A binder at this site on an HNH endonuclease from Microthrixaceae faces a chemically mixed surface. The strands offer mostly small side chains, the neighboring helix mixes greasy and polar ones, and acidic residues are scattered around the edges. The problem is to bury nonpolar surface without stranding a charge or a hydrogen-bonding group.

Target sequence: MAMETLSEAMTRLERDGYTESVAAHDDGLLHCSGCDAVCDPHDLTIDEVVRFEGDSNPDDEAVLFALNCGEHKSLYAVAFGPDTPPNDVAAVRALTKRHRDG

Starting nanobody (VHH): QVQLQESGGGLVQAGGSLRLSCAASGRTIFIKAMGWFRQAPGKEREFVAAISTIGGRTNYADSVKGRFTISRDNAKNTVYLQMNSLKPEDTAVYYCAASLVASLRGLYDYWGQGTQVTVSS

Predicted structure:
Amino acid sequence: MAMETLSEAMTRLERDGYTESVAAHDDGLLHCSGCDAVCDPHDLTIDEVVRFEGDSNPDDEAVLFALNCGEHKSLYAVAFGPDTPPNDVAAVRALTKRHRDG
Amino acid sequence: QVQLQESGGGLVQAGGSLRLSCAASGRTIFIKAMGWFRQAPGKEREFVAAISTIGGRTNYADSVKGRFTISRDNAKNTVYLQMNSLKPEDTAVYYCAASLVASLRGLYDYWGQGTQVTVSS
């Protein structure tokens, strides 16, 4: 059976209004790629988390977050593995702590 | 969806140079990395180089390090591969690829149709 791919999940969520993209920067915040918005991973809503496992290796694992940052609905995609950028590691830790505390 | 269009391939003498371009269109705001792969006849597709959208981090295959340079024009959603000191073993179809995550050696979600590079001795 075919599983939902990362790009299929992004297309589905875009239809649900998650039309912005964010990336983790050195300041510990998530920056909008197509706008000037900046979101604090400690102060936002996670509407959905989708996990994607690699075919044969945890180094291919990815996670997609559907985020609501004020009135901005955005997507944040992260690959997990030994080469995960430090900015993404920090952002995911912040999201995980906030989700657990809420 | 994302569409990728390569250009700049062709025939060149050994020791020569070529510059490949790859323009991304469509839902480009979700692209976190772009890169190049190549495939010679009868061989597996191999990684050549990649660059991240944020921070400009680069990664190169050992076989091209020091000879090839990847760069990106953020305003145009275009990446370039400057190929210098070309060798006959660089002959291959070169594919542009784009990833929705920032991992340079990981998953690539979108692929171009490829452009032929032929290096004659």
């Amino acid at each position: 059976m075919a599983m939902e791919t990362l790009s299929e999940a992004m297309t589905r969520l875009e239809r649900d209004g998650y039309t912005e993209s964010v990336a983790a920067h050195d300041d510990g915040l998530l920056h909008c790629s197509g706008c000037d918005a900046v979101c604090d991973p400690h102060d936002l809503t996670i509407d959905e988390v989708v996990r994607f496992e690699g075919d044969s290796n945890p180094d291919d694992e990815a996670v997609l977050f559907a985020l609501n940052c004020g009135e901005h609905k955005s997507l944040y995609a992260v690959a997990f593995g030994p080469d995960t950028p430090p900015n993404d590691v920090a952002a995911v830790r912040a999201l995980t702590k906030r989700h657990r505390d809420g | 969806q994302v569409q990728l269009q390569e250009s700049g391939g062709g025939l060149v003498q050994a020791g020569g140079s070529l510059r490949l371009s790859c323009a991304a269109s469509g839902r480009t705001i979700f692209i976190k990395a772009m890169g190049w792969f190549r495939q010679a006849p009868g061989k597996e597709r191999e990684f050549v180089a990649a660059i991240s959208t944020i921070g400009g981090r680069t990664n190169y295959a050992d076989s091209v390090k020091g000879r090839f340079t990847i760069s990106r024009d953020n305003a145009k959603n275009t990446v370039y591969l400057q190929m210098n000191s070309l060798k006959p073993e660089d002959t291959a179809v070169y594919y542009c690829a784009a990833s929705l995550v920032a991992s340079l050696r990981g998953l690539y979600d979108y692929w171009g149709q490829g452009t032929q590079v032929t290096v004659s001795s």

All structures and outcomes here are model predictions, and none was measured in an experiment. Residues are numbered sequentially along each chain, with no antibody numbering scheme. Each step made one mutation in the nanobody and was compared with the running best.

The first step was R27K in CDR1. The starting design had no reliable pose, so R27 had no contacts to assign. The mutant ranked higher and became the running best. K27 lay against the target's E14 and formed a salt bridge with it. Arginine is also positive, so lysine's shorter reach or smaller tip may have suited this helix better.

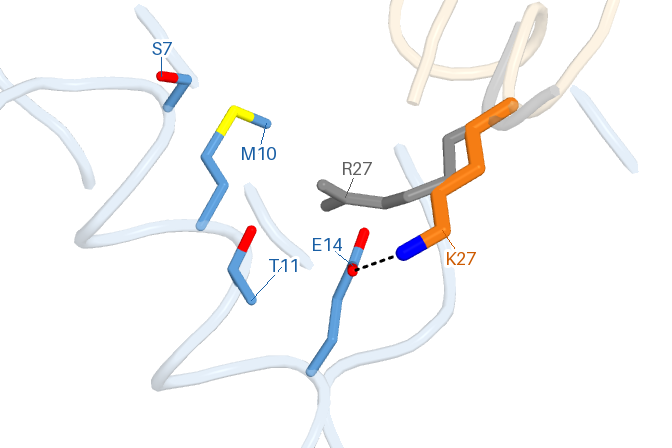
R27K near target S7, M10, T11 and E14, with the old side chain gray, the new one orange and target residues blue. Each close-up shows one of several predicted models, with close polar atoms joined by dashes; the text follows the consensus of the predictions, so the two can differ.

Next came I54R in CDR2, where isoleucine rested on target A23 and H25. This was computed to be strongly unfavorable and was discarded. The model no longer settled on a pose, perhaps because a long, charged side chain could not fit against that stretch of strand.

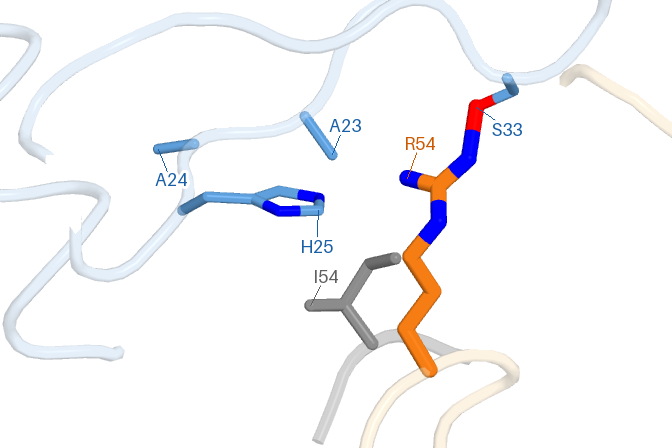
I54R beside target A23, A24, H25 and S33.

G106R replaced a CDR3 glycine that had no consistent contact with the target. It was computed to be favorable and was kept. R106 leaned on target D59 and made a salt bridge with D60, so the gain probably came from giving that acidic loop a positive partner.

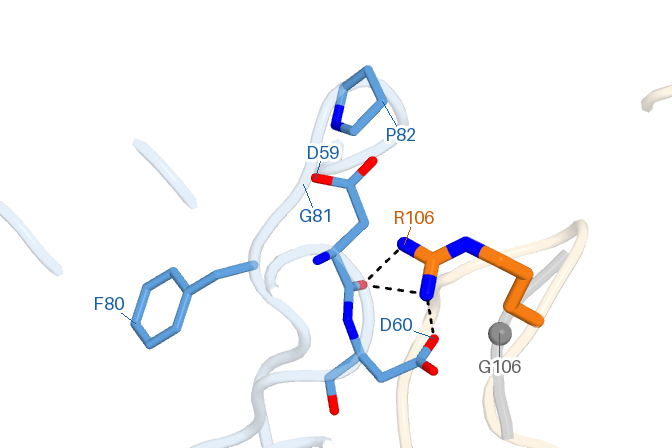
G106R with target D59, D60 and F80 to P82.

In CDR1, K32 touched target A23 and hydrogen-bonded to the backbone of V22. K32R left the ranking essentially unchanged, and lysine stayed. Arginine preserved both contacts and added hydrogen bonds to target S21 and S33. Extra bonds need not pay, since polar groups give up water to form them.

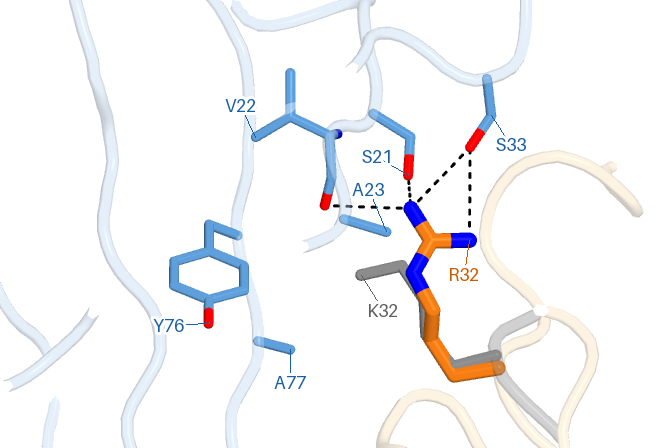
K32R among target S21 to A23, S33, Y76 and A77.

L100R altered a CDR3 leucine that sat against L6, S7 and M10 of the target helix. The design ranked far lower and was dropped. No dependable pose remained, likely because a charge had been pushed into a largely nonpolar contact.

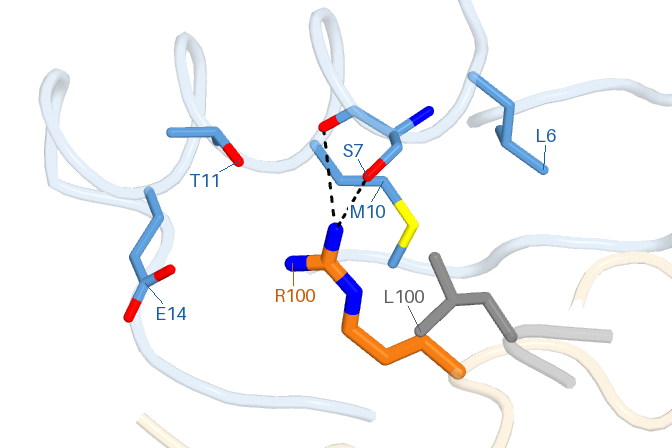
L100R facing target L6, S7, M10, T11 and E14.

Y110, at the end of CDR3, only grazed target S7. Y110L was expected to hurt, so it was not adopted. Leucine made no steady target contact, and the nanobody's R57 lost its packing on target P85. The aromatic ring may have supported the loop's shape, since its direct contact seemed too small to explain the result.

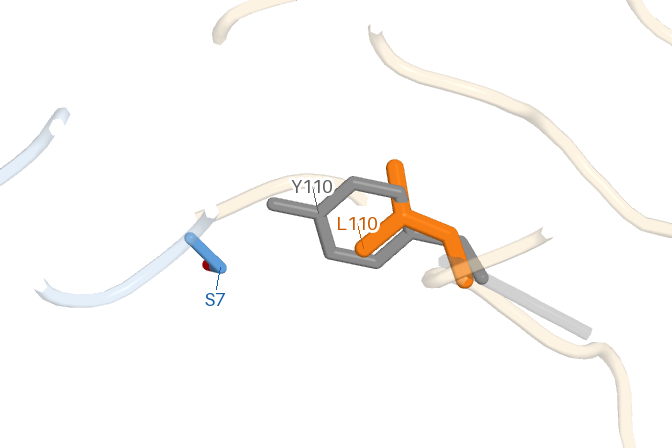
Y110L near target S7.

The following step, F30L, changed a CDR1 ring that contacted target M10, E20, S21 and L75. It ranked much lower, and phenylalanine was retained. With leucine the model could not place the nanobody confidently. Being hydrophobic was apparently not enough here, and the smaller side chain may have left a gap between helix and strands.

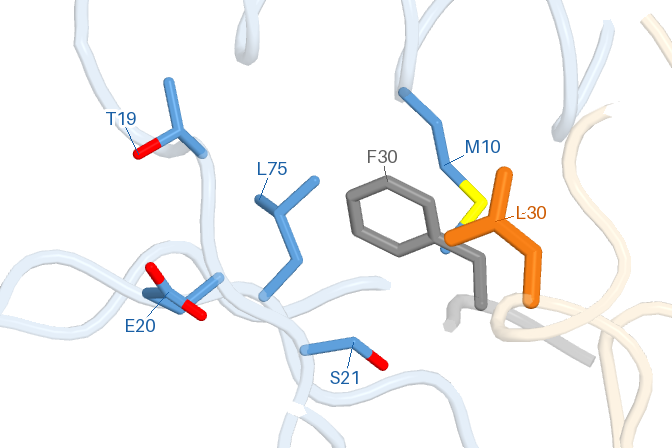
F30L with target M10, T19 to S21 and L75.

K32Y returned to the lysine that reached the backbone of target V22 and touched A23. The mutation was computed to be highly unfavorable and was set aside. It left no well-defined pose. Lysine and arginine both offer a positive hydrogen-bond donor on a flexible stalk, which a rigid, neutral ring probably could not imitate.

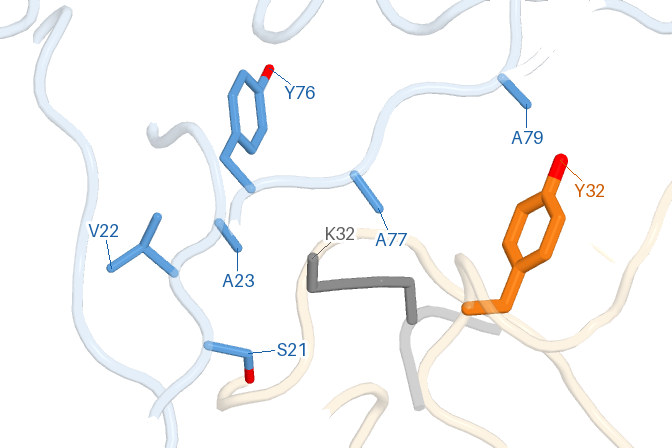
K32Y among target S21 to A23, Y76, A77 and A79.

Y110F removed the hydroxyl from the tyrosine that brushed target S7. The ranking held about level, so the running best stood. F110 brushed S7 too, although the nanobody's K27 stopped packing on target E14. Taken with the leucine result, this suggested that the ring mattered more than the hydroxyl.

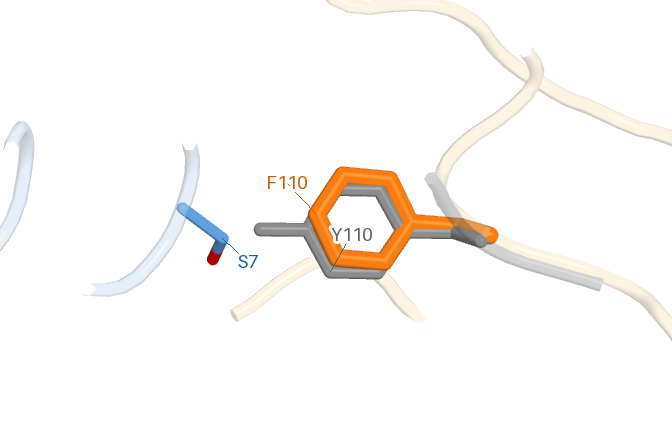
Y110F near target S7.

V101 in CDR3 lay along target strand residues A77, V78 and A79. V101P was expected to hurt badly and went no further. The binding pose became uncertain. Proline restricts the backbone and removes its NH, either of which could have disturbed the loop's fit along the strand.

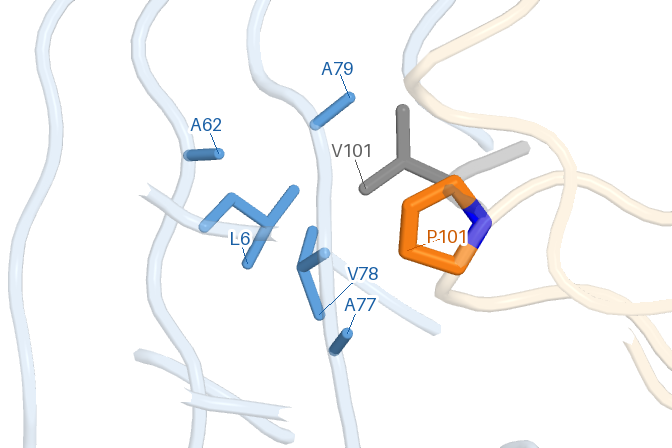
V101P with target L6, A62 and A77 to A79.

K27Q swapped out the lysine that packed against target E14 and paired with its charge. This design ranked far lower, so K27 remained. It had no credible pose. Glutamine can hydrogen-bond but cannot form a salt bridge. Since the original arginine also lacked a pose, the position seemed to need both lysine's charge and its shape.

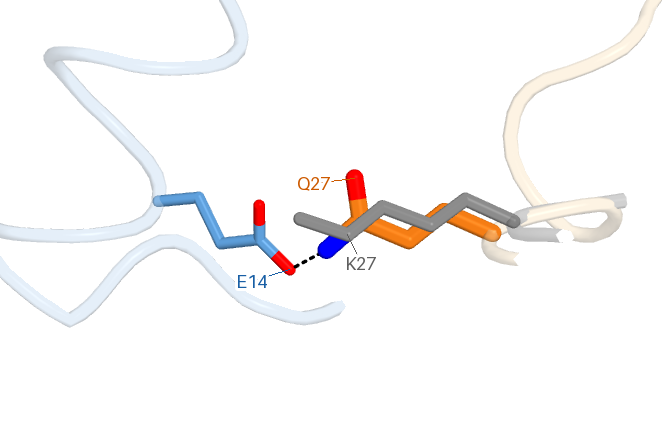
K27Q beside target E14.

I54V trimmed one carbon from the isoleucine on target A23 and H25. The result ranked higher and took over as the running best. V54 kept the H25 contact and gave up A23. The lost contact did not explain the gain, though a cramped spot would fit both this result and the arginine one.

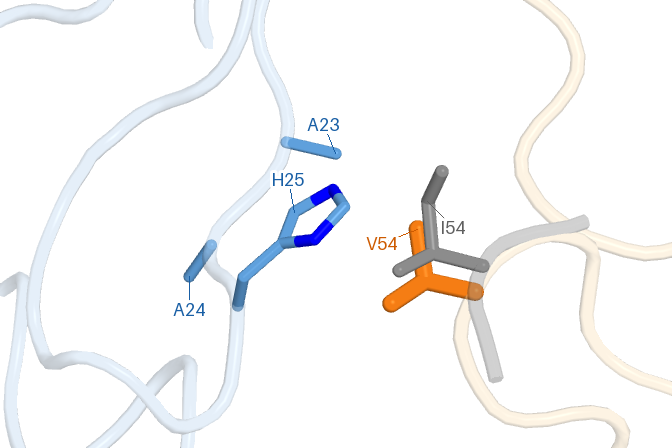
I54V against target A23, A24 and H25.

S103 in CDR3 made only a glancing contact with target A79. S103Y was computed to be roughly neutral and was not carried forward. Tyrosine spread over target A79, G81, D83 and T84 and hydrogen-bonded to the D83 backbone. Why this broader contact brought no gain was unclear.

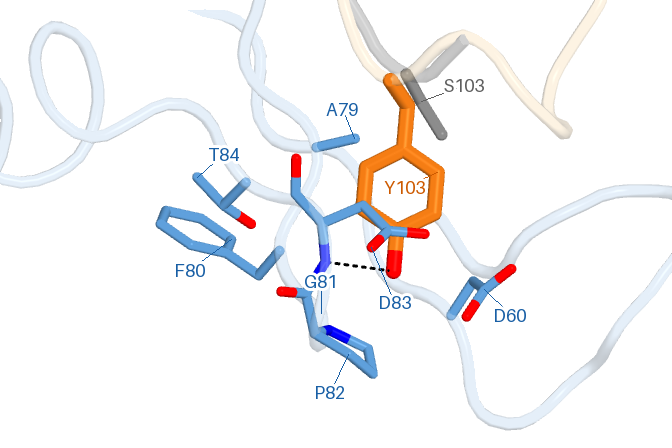
S103Y with target D60 and A79 to T84.

L107W enlarged a CDR3 leucine that rested on target D60. It ranked neither clearly higher nor lower, and leucine was kept. The tryptophan touched target F52, E61, A62 and A79 instead, possibly trading one contact for another of similar worth.

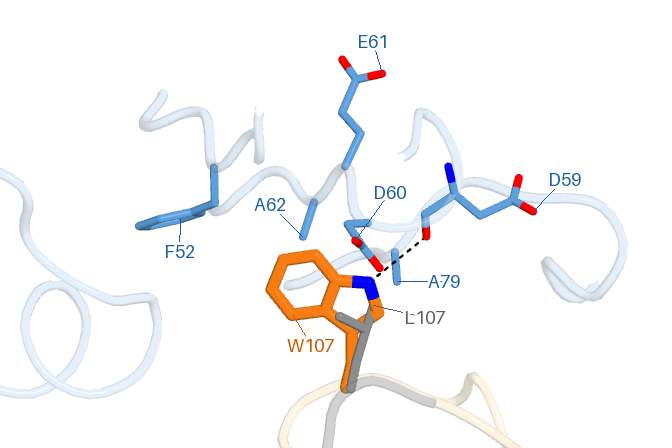
L107W with target F52, D59 to A62 and A79.

F30W revisited the phenylalanine lying on target M10, E20, S21 and L75. This mutation was expected to help, and it joined the running best. W30 sat on helix residues M10, T11 and E14, while the nanobody's I29 gained a contact with target S33. Tryptophan over phenylalanine over leucine suggested a preference for a broad aromatic face, though the adjustment of the neighboring residue may also have contributed.

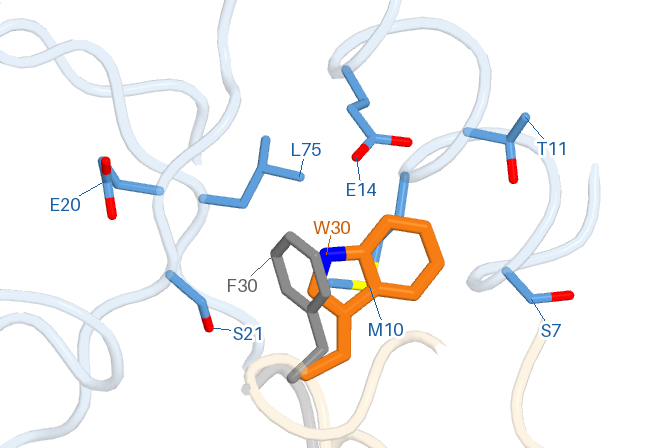
F30W with target S7, M10, T11, E14, E20, S21 and L75.

V54I restored isoleucine in place of the valine touching target H25, now with W30 present. It ranked lower, so valine stayed. I54 again contacted both A23 and H25 of the target. The preference for valine therefore held in two backgrounds, consistent with limited room there.

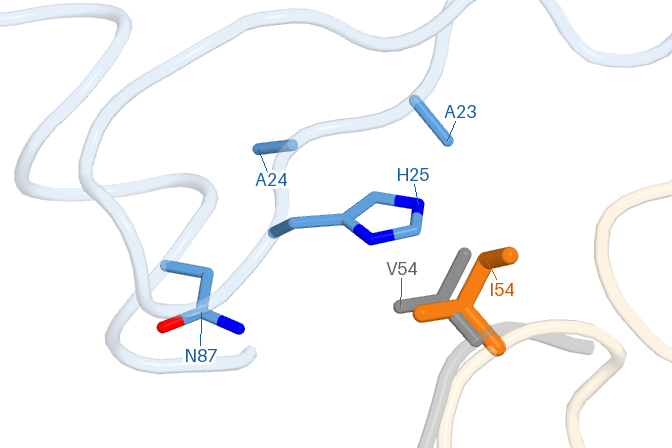
V54I beside target A23, A24, H25 and N87.

The best design overall carried R27K, F30W, I54V and G106R. It ranked far higher than the start and had a confidently predicted interface.

Final nanobody: QVQLQESGGGLVQAGGSLRLSCAASGKTIWIKAMGWFRQAPGKEREFVAAISTVGGRTNYADSVKGRFTISRDNAKNTVYLQMNSLKPEDTAVYYCAASLVASLRRLYDYWGQGTQVTVSS

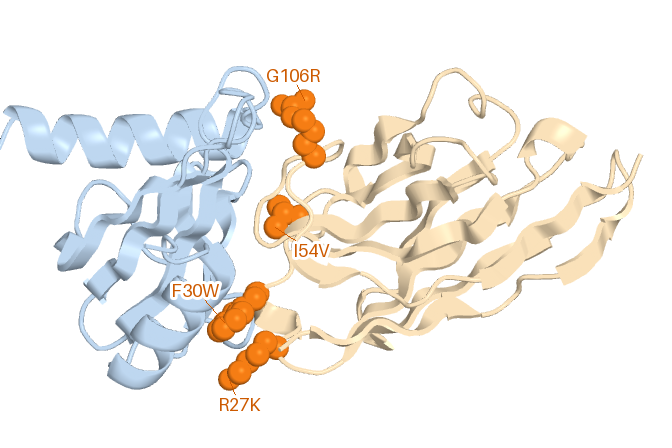
The final complex, with the target pale blue, the nanobody pale orange and the side chains that differ from the start as orange spheres.

The predictions favored a nonpolar center flanked by well-placed positive charges. On the target helix, that meant a large aromatic at nanobody position 30 over M10, T11 and E14, and leucine at 100 against L6, S7 and M10. On the strands, it meant compact valines at 101, along target A77 to A79, and at 54, against H25. The favored charges were lysine at 27 for target E14, arginine at 106 for D60, and lysine or arginine at 32 for the V22 backbone. The nanobody's I29, A102 and L107 completed the modelled interface, and an aromatic ring was preferred at 110.

The predictions argued against arginine at 54 or 100, leucine at 30 or 110, tyrosine at 32, proline at 101, and glutamine or arginine at 27. Larger side chains at 103 and 107 touched more of the target without ranking higher, so added contact alone was a poor guide to a better design.